# A minibinder for the strands and loops of a LEA-2 protein

The binder covers a surface where several strands meet exposed loops, mixing aromatic and aliphatic side chains with lysines and arginines. This surface belongs to a late embryogenesis abundant protein LEA-2 subgroup domain-containing protein from Pentapetalae.

Target: MPRFLLQDATVYAFNVSGNPPNLLTSNFQITLSSRNPNDKIGVYYDRLDVYATYRNQQITFRTSIPPTYQGHKEVNIWSPFVYGTSVPVAPFNALGLDNDQDNGAVNLIIKADGRVRWKVGTFITGKYHLYVRCPAFINFGNKAAGVVVGENAVKYTFTSGCRVSV

Starting binder: DDDDKEFKKVMLDSMEKLVKKFKKNGPKDNLDELVKFFFDFLPFDDDDDDMTEEEYREQFSGLSDDELREFAEFMVDFFPFRYMQ

All structures and outcomes here come from computational prediction of the interface, not from measurement. Each candidate is built on the running best and compared with it, and its swaps carry forward only if it improves on that design.

## Helix 4 and the acidic loop

What happens with E67→A + Q85→L? The binder's E67, in helix 4, lies against target K40 and V120, while its terminal Q85 touches target S165.

Result: The pair is predicted to be deleterious. A67 only grazes its old partners and L85 finds no lasting contact, so lost coverage at both sites is a likely cause.

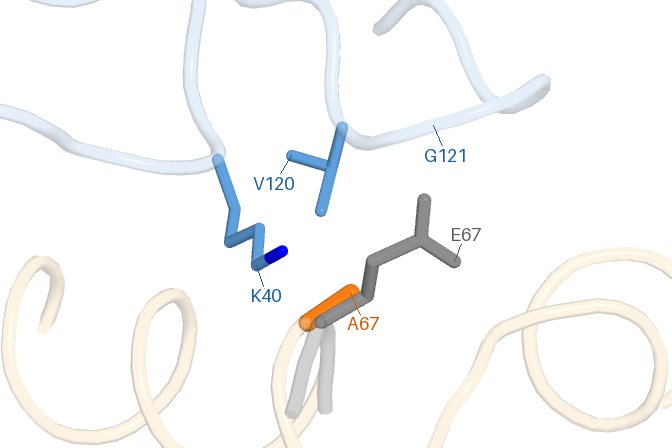
E67→A beside target K40, V120 and G121, with the old side chain gray, the new one orange and target residues blue, as in all close-ups. In every panel, a dashed line is a polar contact in that particular model; the text goes by what most predictions agree on, which may be fewer bonds.

How does P43→L + E70→R fare? The binder's loop residue P43 brushes target Y128. E70, in helix 4, rests along target N38 to I41 and hydrogen-bonds to the backbone of D39 and K40, despite sharing D39's charge.

Result: This is predicted to be strongly deleterious, and the binder cannot be placed reliably. Arginine might repel target K40, or losing proline might loosen the loop.

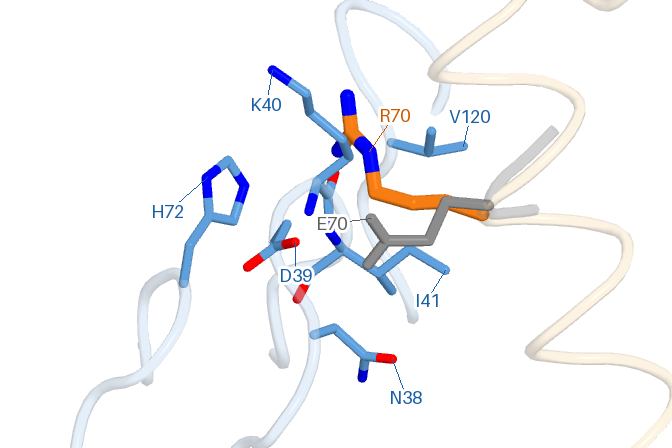
E70→R laid onto the earlier pose, with target N38, D39, K40, I41, H72 and V120.

What about D46→Y + Q85→R? In the binder's acidic loop, D46 forms a salt bridge with target R115 and touches K127. Q85 meets target S165.

Result: The change is predicted to be highly deleterious. Neither new residue holds a contact, and neighboring D45 loses its hydrogen bond to target H129. Removing an acid from this basic patch may unsettle the loop.

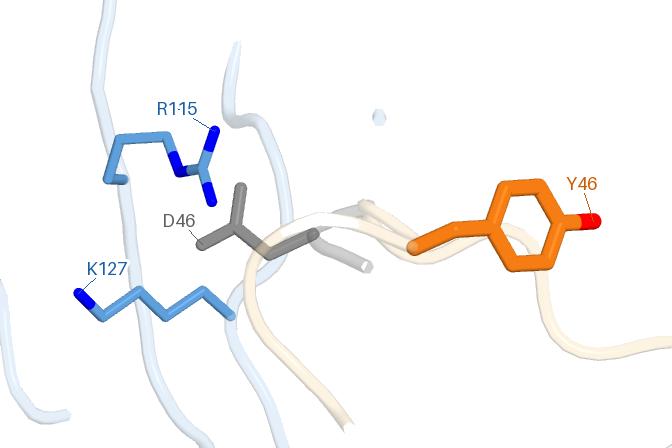
D46→Y with target R115 and K127.

What does D45→A + D46→N do? The binder's D45 pairs backbones with target K127, touches Y128 and hydrogen-bonds to H129, while D46 bridges to target R115.

Result: Together they are predicted to be deleterious. A45 scarcely reaches target Y128, and N46 now hydrogen-bonds to it. The binder's D47 takes over the salt bridge and D48 bonds to target K127, suggesting that the loop slides and its spare acids partly compensate.

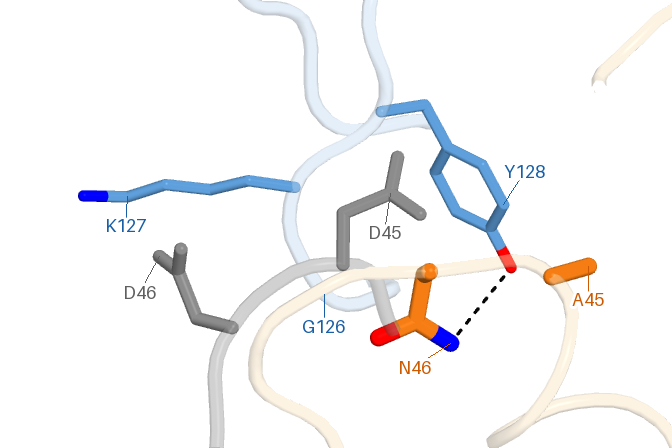
D45→A + D46→N with target G126, K127 and Y128, the old binder laid onto the new pose.

## Around the target's K40 loop and Y128 strand

Where does M11→N + E70→W lead? The binder's M11, in helix 1, has no regular target contact. E70 runs along target N38 to I41, close to the acidic D39.

Result: This candidate is predicted to be beneficial and becomes the running best. N11 stays off the interface, W70 leans on target K40, and the binder's E67 gains a hydrogen bond to the backbone of target T122. An indole suits lysine's long side chain and removes a like-charge pairing, although N11 may also contribute.

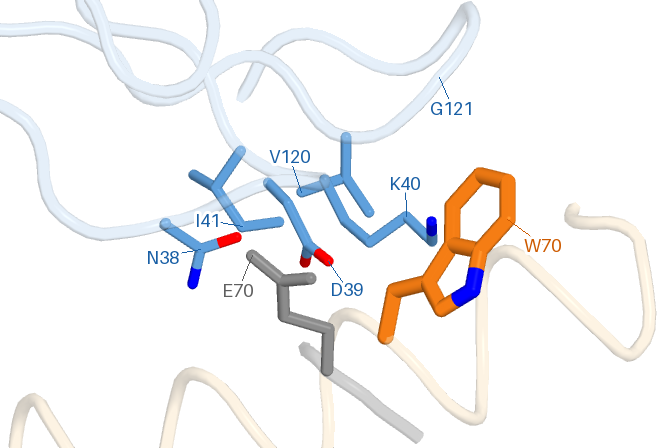
E70→W with target N38, D39, K40, I41, V120 and G121.

What follows from D45→W + L63→F? The binder's D45 now forms a salt bridge with target R115 and hydrogen-bonds to K127 and H129. L63, in the loop before helix 4, touches target F123.

Result: The combination is predicted to be severely deleterious, leaving no trustworthy pose. Tryptophan is bulky and uncharged, probably a poor match for this polar site.

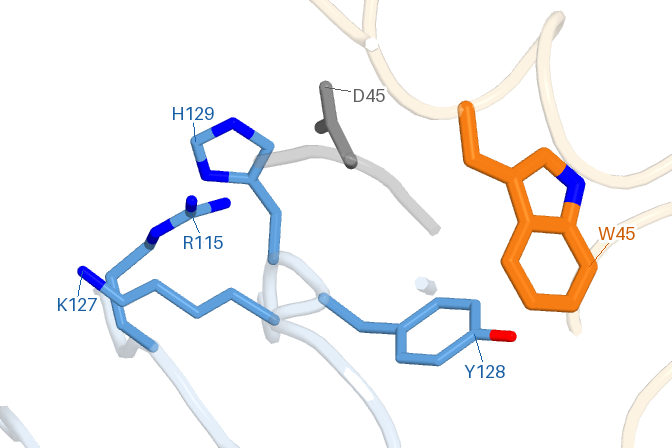
D45→W laid onto the earlier pose, with target R115, K127, Y128 and H129.

And D45→W + D77→Q? The binder's D45 has the same polar partners, and D77, in helix 4, hydrogen-bonds to the backbone of target M1.

Result: This too is predicted to be strongly deleterious, with the binder's placement uncertain. The shared W45 is the natural suspect, though it is never tested alone.

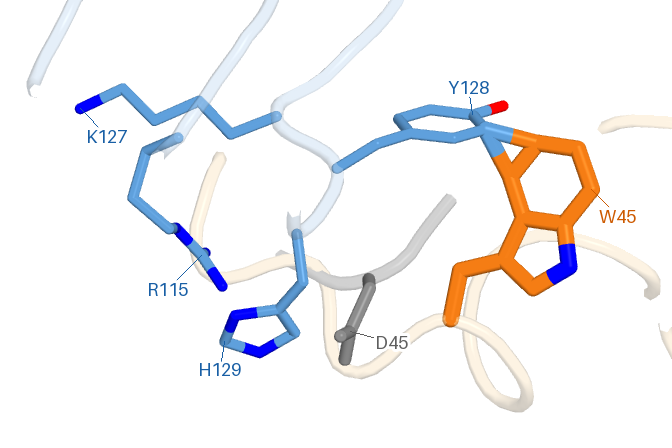
D45→W with target R115, K127, Y128 and H129.

How does the interface take F44→Y + F78→V? The binder's loop residue F44 covers target T125, G126 and Y128. F78, in helix 4, sits among target M1, W118, Y128 and V166.

Result: These swaps are predicted to be deleterious. Y44 shifts to target H129 and takes over D45's backbone pairing with target K127, while V78 reaches only target M1 and W118. Both the slipped loop and the underfilled hydrophobic site could matter.

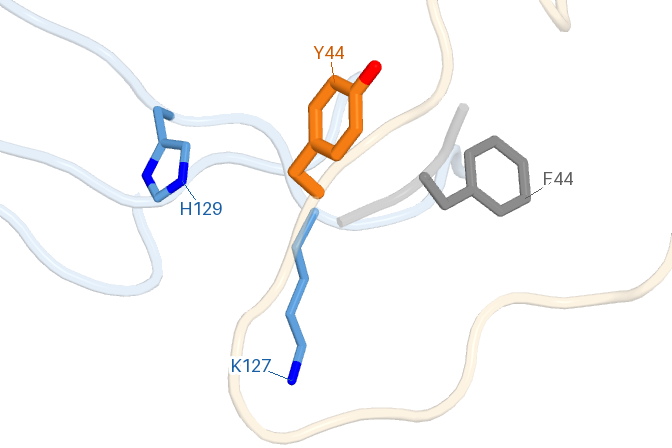
F44→Y with target K127 and H129, the old binder laid onto the new pose.

## The target's V120–F123 loop and the M1 patch

What comes of D50→L + F71→I? The binder's loop residue D50 has no consistent target partner. F71, in helix 4, touches target V120 and T125.

Result: The pair is predicted to be beneficial, making it the new running best. L50 remains without a partner, and I71 meets target V120 and F123. The binder's F38 also reaches target F123, and D49 bonds to the backbone of target K127. A smaller hydrophobe may let the target's loop nestle closer, but the credit cannot be divided between the swaps.

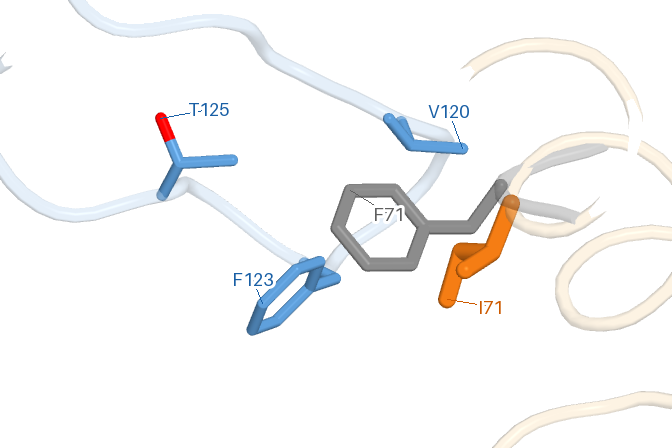
F71→I with target V120, F123 and T125.

What is the effect of L63→K + D77→W? The binder's L63 touches target F123, and D77 lies against target M1, bonding to its backbone.

Result: It is predicted to be neutral, so neither swap is kept. K63 retains the contact with target F123 and hydrogen-bonds to T122, while W77 spreads over target M1, I41 and W118. These gains may be offset by lost hydrogen bonds, from binder 77 to target M1 and binder F81 to target V166.

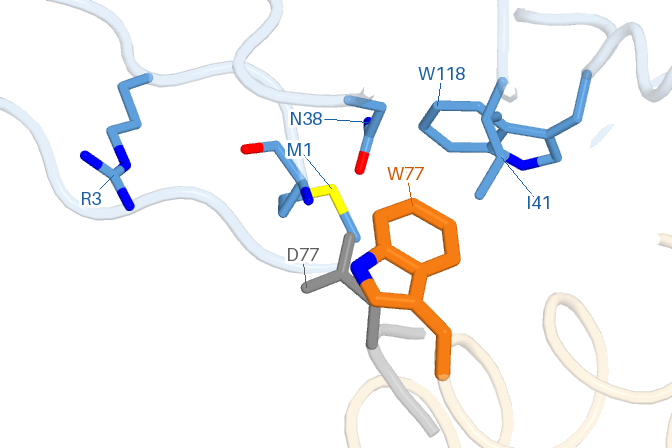
D77→W with target M1, R3, N38, I41 and W118.

How about R57→Q + D77→W? The binder's R57, in helix 3, makes no steady contact, and D77 holds target M1.

Result: Again the change is predicted to be neutral. Q57 stays clear of the target. W77 reaches target M1, N38, I41 and W118, but its hydrogen bond is gone, as is the salt bridge from binder D46 to target R115. More contact apparently need not mean a better interface.

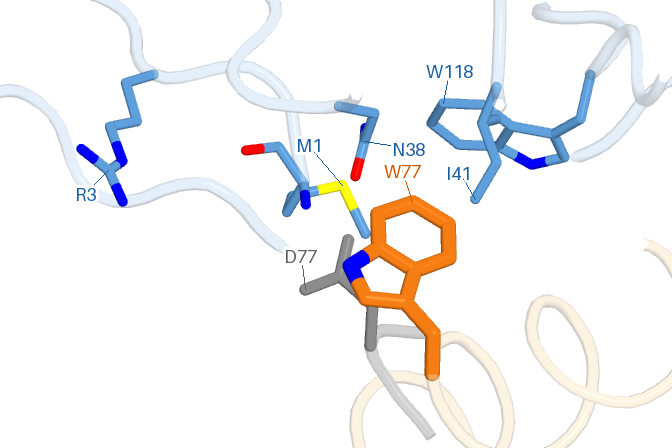
D77→W with target M1, R3, N38, I41 and W118.

What would F37→L + W70→E do? The binder's F37, in helix 2, is off the interface, while W70 rests against target K40 and G121.

Result: The swaps are predicted to be deleterious. L37 finds no partner, and E70 forms a salt bridge with target K40 but leaves G121. Broad aromatic cover may be worth more than an exposed charge pair, though L37 could also disturb the binder's fold.

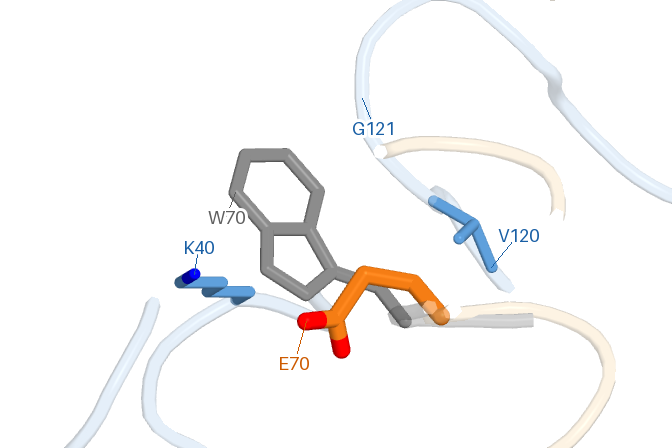
W70→E with target K40, V120 and G121.

How does L63→P + R82→L turn out? The binder's L63 meets target F123, and R82, late in helix 4, touches target V166.

Result: This pairing is predicted to be sharply deleterious, and no dependable pose emerges. Proline may distort the approach to helix 4, and leucine gives up arginine's reach and charge.

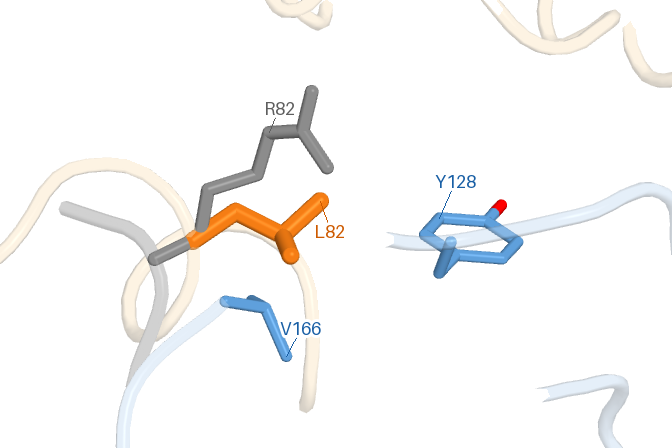
R82→L with target Y128 and V166.

## The target's terminal residues and hydrophobic center

What happens with L42→E + F81→Y? The binder's loop residue L42 hydrogen-bonds through its backbone to target Y128. F81, in helix 4, touches target M1, R3 and V164 and pairs backbones with V166.

Result: The candidate is predicted to be strongly deleterious. E42 loses the hydrogen bond, and the binder's F44 and D45 shed contacts too. Y81 keeps only target M1 and V166. Added polarity may dislodge both hydrophobic positions.

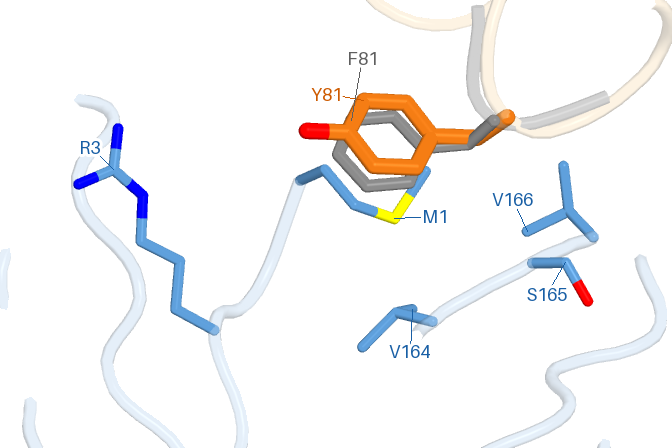
F81→Y with target M1, R3, V164, S165 and V166.

What about D49→W + F74→D? The binder's loop residue D49 touches target G126 and holds K127 by a salt bridge and a hydrogen bond. F74, in helix 4, lies against target I41 and W118.

Result: These are predicted to be highly deleterious, with no reliable placement. Each probably mismatches its site, one taking an acid from a lysine and the other putting a charge against hydrophobic side chains.

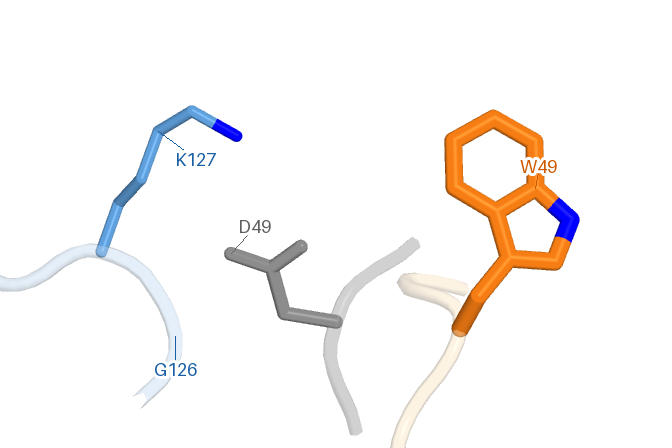
D49→W laid onto the earlier pose, with target G126 and K127.

Where does L63→I + F81→L leave the design? The binder's L63 touches target F123, and F81 spans target M1, R3, V164 and V166.

Result: The change is predicted to be deleterious. I63 keeps its partner, but L81 loses target R3 and V164, and the binder's D77 no longer bonds to target M1. Leucine seems too small to replace the ring.

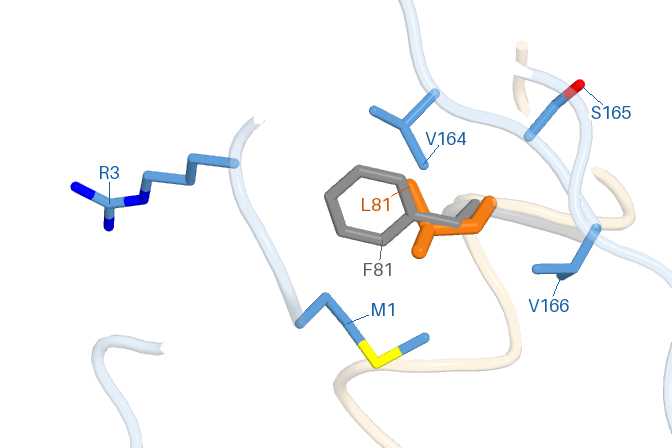
F81→L with target M1, R3, V164, S165 and V166.

How does W70→E + F81→M compare? The binder's W70 covers target K40 and G121, and F81 sits between the target's two chain ends.

Result: This pair is predicted to be deleterious. E70 returns to target N38 to I41, beside the like-charged D39, and the binder's E67 loses its backbone bond to target T122. M81 touches only target M1. Either lost ring could explain the decline.

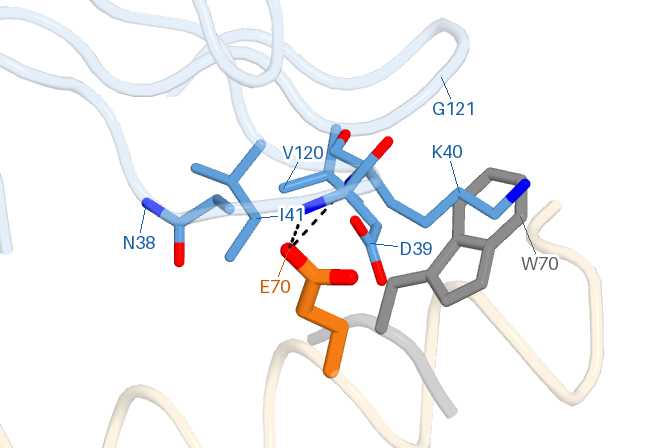
W70→E with target N38, D39, K40, I41, V120 and G121.

What does E67→S + F78→I bring? The binder's E67 lies along target G121 and hydrogen-bonds to both the backbone and side chain of T122. F78 contacts target W118, Y128 and V166.

Result: The swaps are predicted to be severely deleterious, and the binder's position becomes uncertain. Serine may be too short to reach target T122, and isoleucine may fit the aromatic site poorly.

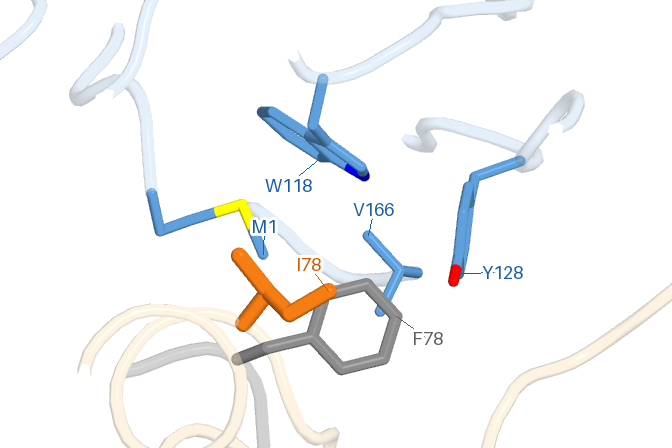
F78→I with target M1, W118, Y128 and V166.

## What this target wants from a binder

The overall best carries M11→N + D50→L + E70→W + F71→I. It is predicted to be far better than the start, with a confidently modelled interface.

Final binder: DDDDKEFKKVNLDSMEKLVKKFKKNGPKDNLDELVKFFFDFLPFDDDDDLMTEEEYREQFSGLSDDELRWIAEFMVDFFPFRYMQ

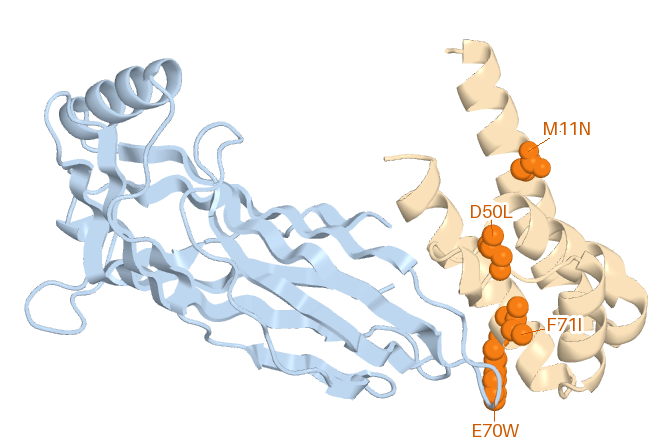
The final complex, with the target pale blue, the binder pale orange and side chains that differ from the start as orange spheres.

The predictions favor a hydrophobic face on the binder's helix 4: tryptophan at 70 against target K40, isoleucine at 71 against target V120 and F123, and phenylalanines at 74, 78 and 81 across target I41, W118, Y128, M1 and V164. Glutamate at 67 supplies hydrogen bonds to target T122, while position 77 appears to accept aspartate or tryptophan.

In the binder's loop, they favor L42 and F44 beside target Y128, followed by aspartates at 45, 46 and 49 for target R115, K127 and H129.

They disfavor bulky aromatics in place of those aspartates, charged residues at 70, and smaller or more polar replacements for the helix 4 phenylalanines at 74, 78 and 81. Because every swap came with a partner, each of these preferences remains an inference.